# Fitting a nanobody to ribosomal protein bS20

How does a binder grip a surface where positively charged lysines and arginines lie among greasy side chains? Charged groups are costly to strip of water unless they find a partner, while nonpolar groups favor being covered. This mostly helical site belongs to the small ribosomal subunit protein bS20 from a candidate division Zixibacteria bacterium.

Target sequence: MPQHKSAIKRMKTSRLARQRNKRVKTSIRSALKTFNSEKNPENLKTVAKVLDKAALKNVIHKNKAARLKSRLAKTVASQTK

Starting nanobody: QVQLQESGGGLVQAGGSLRLSCAASGTDFFILPSGWYRQAPGKEREFVATIDLLGKTKYADSVKGRFTISRDNAKNTVYLQMNSLKPEDTAVYYCAVEALVFDDPISLQDYWGQGTQVTVSS

Modelled complex:
């Protein structure tokens, strides 16, 4: 009996995590699309915020998020000068 | 996953030209910098050219002035225009991209094509 309840809880928790991760991924796609069309400090800030949230939720590894933020920041720095 | 397909290789006479293409395909990816590398028989793979998100290009000294890298973002395709070819340019040419792939977790890594042979005869 307890094994069946634990399995049901794990399945529900796994599905909720997948739904949360899907929303996080959609936020990243959207922010990147906007940034790619207009590479400015406002849109960079939006991408960075979404990437930081994604790293906290383990949707992207923090080292990968940091590397991506750095590459995008170089793009903005080149244009504002 | 991202798959890269090179094309445009072949046999050409010294002084001739070739245009290599590298088409990226797959699901849920965002391409960052792209590049071309080459490997001659018995030698290590060497850098040829790169292009970044801004379209800023970089070239190996041995190909400067002869090769031009470009990108068509709408087609997810990177090109290498090779002019004034020399026998020393004979190699397998590989395209490589760094791509963000929306997996679980999201990955940021390098992807390589299978290579296309370029042979320059004297």
């Amino acid at each position: 009996m307890p094994q069946h309840k634990s399995a049901i809880k794990r399945m529900k928790t796994s599905r909720l995590a997948r739904q949360r991760n899907k929303r996080v991924k959609t936020s990243i796609r959207s922010a990147l699309k906007t940034f790619n069309s207009e590479k400015n400090p406002e849109n960079l800030k939006t991408v960075a915020k979404v990437l930081d949230k994604a790293a906290l939720k383990n949707v992207i590894h923090k080292n990968k998020a940091a590397r991506l933020k750095s590459r995008l920041a170089k793009t903005v720095a080149s244009q504002t000068k | 996953q991202v798959q890269l397909q090179e094309s445009g290789g072949g046999l050409v006479q010294a002084g001739g030209s070739l245009r290599l293409s590298c088409a990226a395909s797959g699901t849920d990816f965002f391409i960052l910098p792209s590049g071309w590398y080459r490997q001659a028989p018995g030698k290590e793979r060497e850098f040829v050219a790169t292009i970044d998100l801004l379209g800023k290009t970089k070239y190996a000294d041995s190909v400067k002035g002869r090769f031009t890298i470009s990108r068509d973002n709408a087609k997810n395709t990177v090109y290498l225009q090779m002019n004034s070819l020399k026998p020393e340019d004979t190699a397998v040419y590989y395209c490589a991209v760094e791509a963000l792939v929306f997996d679980d977790p999201i990955s940021l890594q390098d992807y390589w094509g299978q290579g296309t042979q370029v042979t320059v005869s004297s």

All structures and effects described here are computer predictions, assessed where the two proteins meet, and none is measured. Residues are numbered sequentially along each chain, without an antibody numbering scheme. CDR1, CDR2 and CDR3 are the nanobody's binding loops. Each variant makes one or more swaps in the working design, meaning the best nanobody so far, and is compared with it.

## Along CDR3

Problem: Binder Pro105 rests against target His61. What follows from p.Pro105Asp, which brings an acid toward this basic protein?

Solution: Computed binding goes down. The variant cannot be placed on the target with confidence, so its contacts are unknown. Proline restricts the backbone, and that may matter more here than a complementary charge.

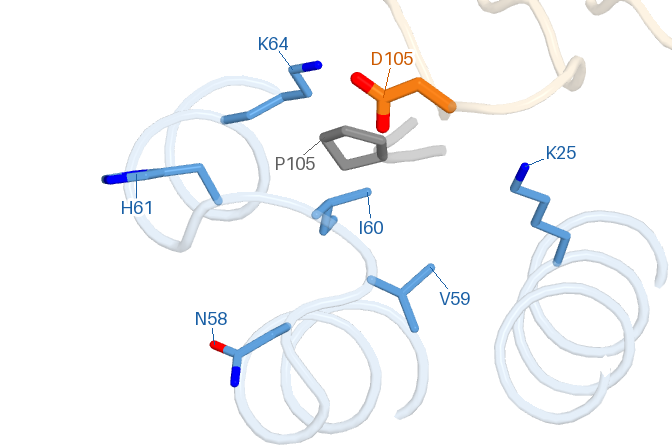
The p.Pro105Asp swap, with the old side chain gray, the new one orange, and target residues including Val59, Ile60 and His61 blue. Throughout, dashed lines are the polar contacts of just the one model drawn; the text follows the consensus of the predictions, so the two can differ.

Problem: Binder Leu108 lies against target Lys64 and Arg67, and its backbone hydrogen-bonds to that lysine. How does p.Leu108Lys fare?

Solution: It brings a predicted loss, with no reliable model of the complex. A likely reason is that leucine can nestle against the carbon stems of basic side chains, whereas lysine is repelled by their tips.

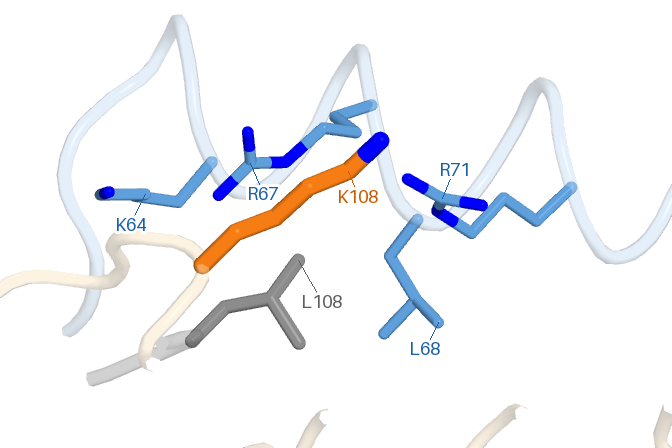
The p.Leu108Lys variant laid onto the earlier design's pose, beside target Lys64, Arg67, Leu68 and Arg71.

Problem: Binder Glu98 forms salt bridges with target Arg67 and Arg71, binder Asp104 pairs with target Lys25, and binder Pro105 touches target His61. What does p.Glu98Thr/p.Asp104Gly/p.Pro105Gln do?

Solution: Computed binding falls, and the nanobody's position becomes uncertain. Removing acids and loosening the loop could both contribute, but the swaps cannot be judged separately.

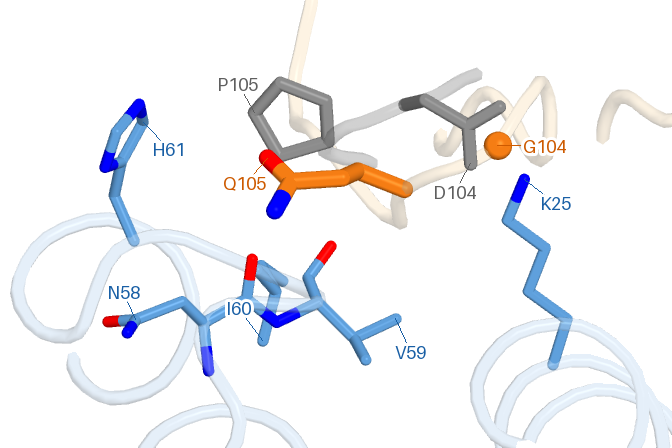
The p.Asp104Gly/p.Pro105Gln swaps laid onto the earlier design's pose, near target Lys25 and His61.

Problem: The swap p.Pro105Leu keeps the residue facing target His61 nonpolar but enlarges it. What is the effect?

Solution: The result is a predicted loss, without a trustworthy set of contacts. Since both an acid and a greasy side chain fall short, proline's ring probably helps shape the loop.

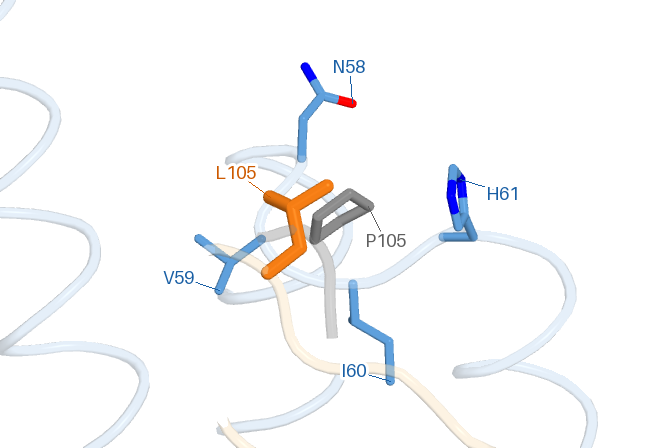
The p.Pro105Leu swap beside target Asn58, Val59, Ile60 and His61.

Problem: Binder Leu100 meets target Leu68. What happens with the longer, charged side chain of p.Leu100Arg?

Solution: Computed binding drops sharply. No dependable arrangement emerges, but arginine would presumably push a positive charge into a nonpolar patch on an already basic surface.

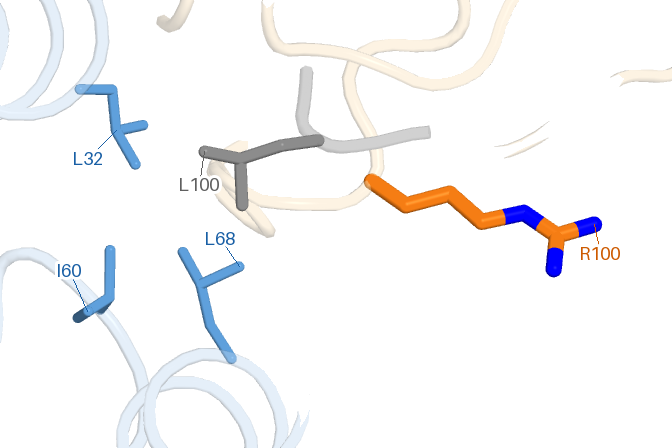
The p.Leu100Arg swap with target Leu32, Ile60 and Leu68.

## Across the loops and the helical face

Problem: In CDR1, binder Phe30 leans on target Asn36. How does p.Phe30Leu compare?

Solution: This is a predicted loss, and the model leaves the docking unresolved. A flat aromatic ring may cover this part of the helix better than branched leucine does. The starting nanobody remains the working design.

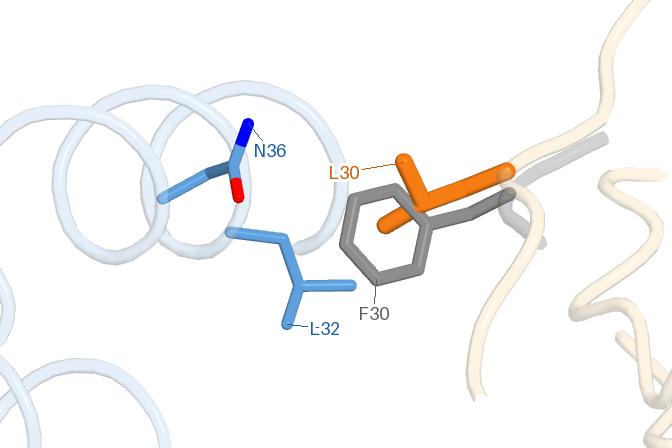
The p.Phe30Leu swap next to target Leu32 and Asn36.

Problem: In CDR3, binder Ser107 has no consistent contact with the target. What comes of p.Ser107Asp?

Solution: Computed binding goes up by a wide margin, and this variant becomes the working design. Asp107 forms a salt bridge with target Lys64, and binder Asp110 gains one with target Arg67. The new acid appears to supply a missing charge partner, perhaps also settling the neighboring stretch of loop against the helix.

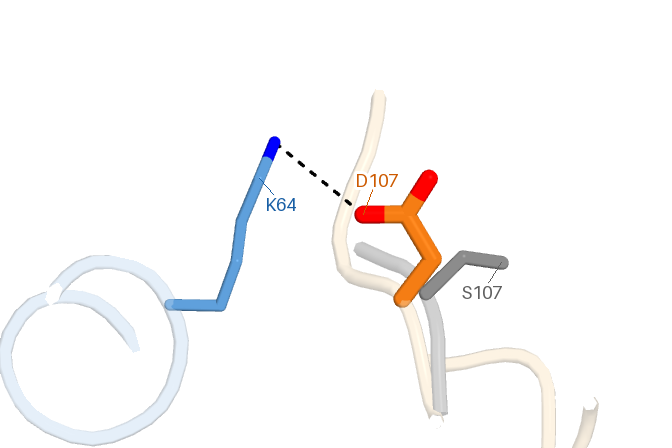
The p.Ser107Asp swap and target Lys64.

Problem: In the working design, Leu54 of CDR2 touches target Lys39, Thr75 and Gln79. What happens when p.Leu54Gly removes its side chain?

Solution: There is a predicted gain, and the swap is carried forward. Gly54 only grazes those residues, but binder Leu53 now settles against target Phe35 and Lys39. Less bulk, or a more permissive backbone, probably lets this neighbor approach. A side chain can thus make contacts and still hinder the overall fit.

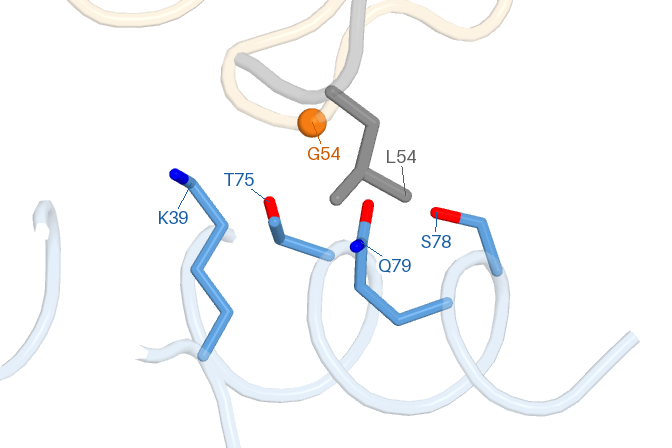
The p.Leu54Gly swap near target Lys39, Thr75, Ser78 and Gln79.

Problem: Binder Leu53 contacts target Phe35 and Lys39, binder Gly54 skims the surface, and binder Asp107 pairs with target Lys64. How does p.Leu53Ile/p.Gly54Val/p.Asp107Gly fare?

Solution: The predicted loss is large. Ile53 keeps the same partners and Val54 reaches target Lys39, Thr75 and Gln79, but Gly107 makes no lasting contact. The missing salt bridge and renewed bulk at position 54 are both plausible causes, although this variant isolates neither.

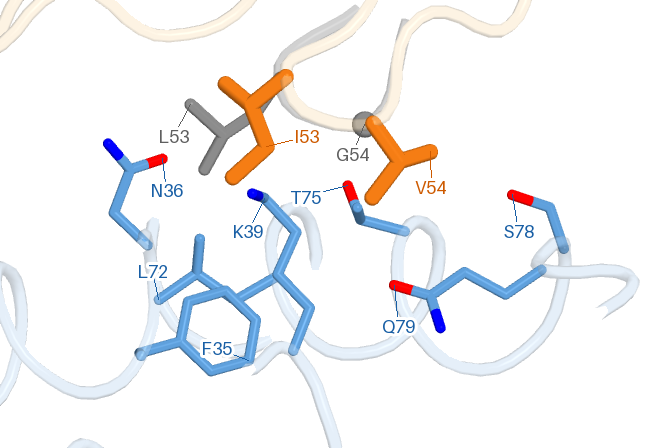
The p.Leu53Ile/p.Gly54Val swaps among target residues including Phe35, Lys39, Thr75 and Gln79.

## The CDR3 tip and the CDR2 patch

Problem: Binder Pro105 still sits against target His61. What does the long, flexible side chain of p.Pro105Met do?

Solution: Computed binding goes down. Met105 touches target Val59, Ile60 and His61, and binder Ile106 reaches target Ile28, while binder Asp104 loses its salt bridge with target Lys25. As with the other replacements for this proline, altered loop shape is a reasonable explanation, and broader packing does not appear to compensate.

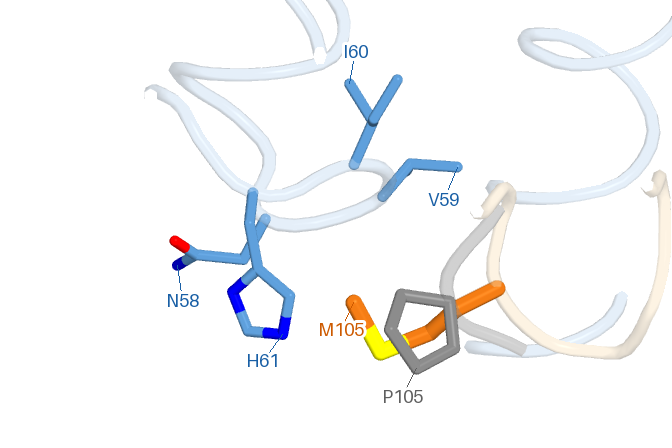
The p.Pro105Met swap alongside target Asn58, Val59, Ile60 and His61.

Problem: Lys56 in CDR2 rests on target Ser78. What is the effect of p.Lys56Arg, which preserves the charge?

Solution: Computed binding is about the same, so Lys56 stays. Arg56 finds no stable partner, suggesting that the original contact contributes little.

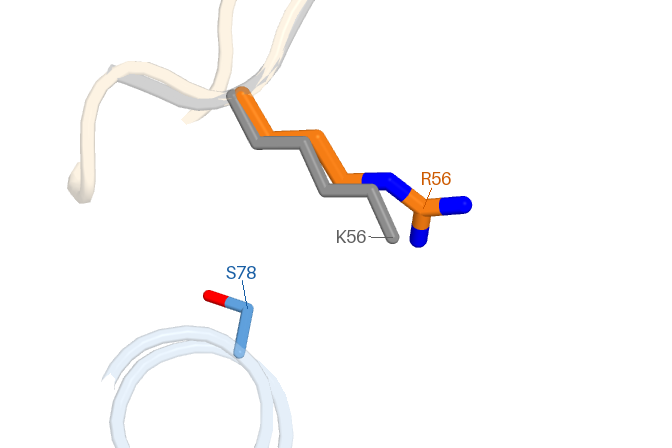
The p.Lys56Arg swap and target Ser78.

Problem: Binder Asp103 makes a backbone hydrogen bond to target Lys25. What follows from p.Asp103Gly?

Solution: The prediction is essentially unchanged, and the swap is not kept. Gly103 retains the hydrogen bond, although binder Phe102 loses touch with target Lys25. A bond made by the backbone need not depend on the side chain, which may explain the tolerance.

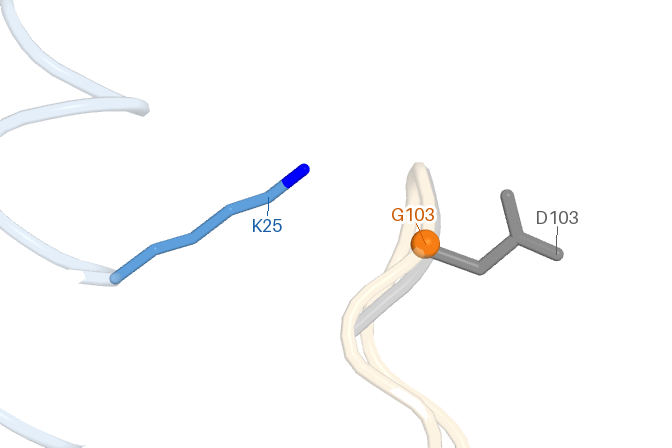
The p.Asp103Gly swap beside target Lys25.

Problem: Binder Leu53 lies against target Phe35 and Lys39. What happens when p.Leu53Asp puts an acid there?

Solution: Computed binding goes down steeply. Asp53 leaves those partners to touch and hydrogen-bond with target Thr75, while binder Pro33 meets target Arg71. No salt bridge forms with target Lys39. The position probably needs nonpolar bulk against the aromatic ring, so a nearby lysine is not reason enough for an acid.

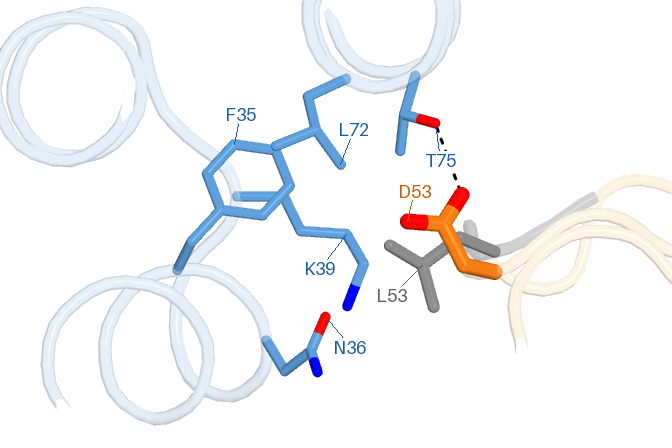
The p.Leu53Asp swap with target Phe35, Asn36, Lys39, Leu72 and Thr75.

## The nonpolar center and its flanks

Problem: Binder Pro33 has no regular target partner, and binder Leu100 touches target Leu68. Binder Ile106 contacts target Lys25, Val59 and Ile60, with a backbone-to-backbone hydrogen bond to that valine. What does shrinking all three through p.Pro33Gly/p.Leu100Val/p.Ile106Val do?

Solution: It yields a predicted gain, and all three swaps enter the working design. Gly33 still lacks a regular partner, while Val100 touches both target Leu32 and Leu68. Val106 gives up packing against target Val59 but keeps the hydrogen bond and its other contacts. Compact side chains may seat the loop better, or glycine may relax CDR1, but no single swap can take the credit.

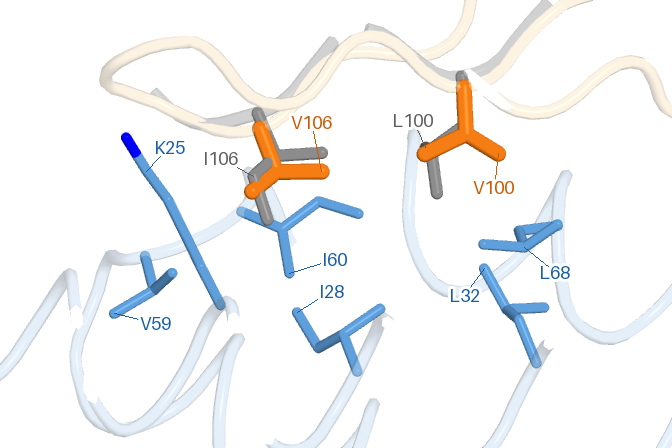
The p.Leu100Val/p.Ile106Val swaps among target Lys25, Ile28, Leu32, Val59, Ile60 and Leu68.

Problem: The backbone of binder Gly54 now hydrogen-bonds to target Gln79. How does adding a methyl group with p.Gly54Ala compare?

Solution: Computed binding holds roughly level, and Gly54 remains. Ala54 rests against target Gln79 in place of the hydrogen bond, and binder Asp52 gains a hydrogen bond to target Ser78. There seems to be room for a methyl group where leucine is less welcome.

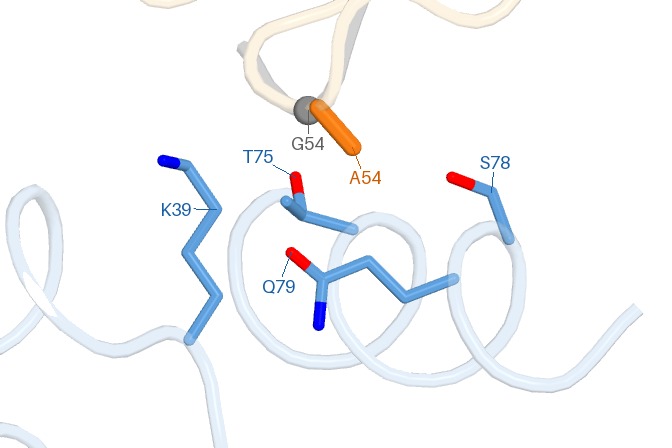
The p.Gly54Ala swap near target Lys39, Thr75, Ser78 and Gln79.

Problem: Binder Asp104 forms a salt bridge with target Lys25. What happens when p.Asp104Ser removes the charge?

Solution: There is no clear predicted gain or loss, so Asp104 is retained. Ser104 hydrogen-bonds to the same lysine, suggesting that a neutral polar partner is sufficient here.

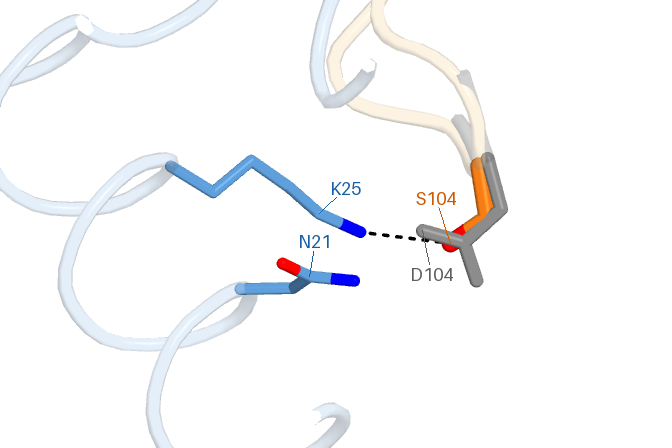
The p.Asp104Ser swap beside target Asn21 and Lys25.

## The whole interface

The best design overall carries p.Pro33Gly/p.Leu54Gly/p.Leu100Val/p.Ile106Val/p.Ser107Asp. It shows a large predicted gain over the start, and its interface is modelled with confidence.

Final nanobody: QVQLQESGGGLVQAGGSLRLSCAASGTDFFILGSGWYRQAPGKEREFVATIDLGGKTKYADSVKGRFTISRDNAKNTVYLQMNSLKPEDTAVYYCAVEAVVFDDPVDLQDYWGQGTQVTVSS

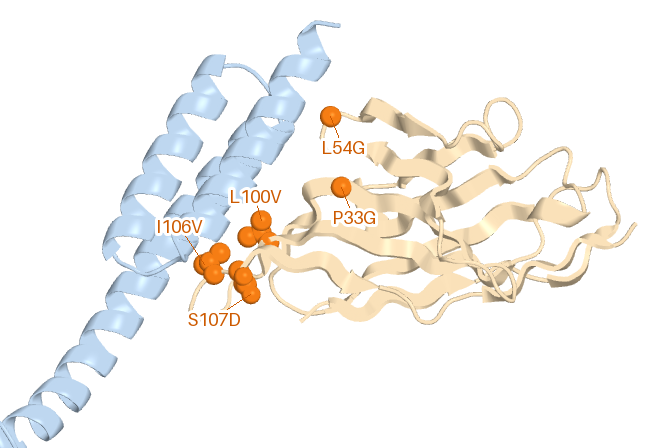
The final complex, with the target pale blue, the binder pale orange, and side chains that differ from the start as orange spheres.

## What this target wants from a binder

The predictions favor acids placed where they can reach the target's basic residues. The clearest case is binder Asp107 opposite target Lys64. Binder Glu98 also pairs with target Arg67 and Arg71, binder Asp110 with target Arg67, and binder Asp28 with target Arg29, though none of these is tested alone. Charge seems optional at binder position 103 or 104, where a hydrogen bond serves.

Between the charges, the models favor nonpolar packing: binder Leu53 on target Phe35, binder Phe30 on target Leu32 and Asn36, binder Val100 on target Leu32 and Leu68, and binder Leu108 on target Arg67 and Leu68. Binder Phe102, never swapped, covers target Lys25, Ile28 and Arg29, while binder Val106 links to the backbone of target Val59. The valines at 100 and 106 are supported only as a set with Gly33.

For loop shape, the predictions favor proline at binder position 105 and glycine or alanine at 54. They argue against positive charge at 100 or 108, an acid at 53, a bulky residue at 54, and leucine in place of the ring at 30.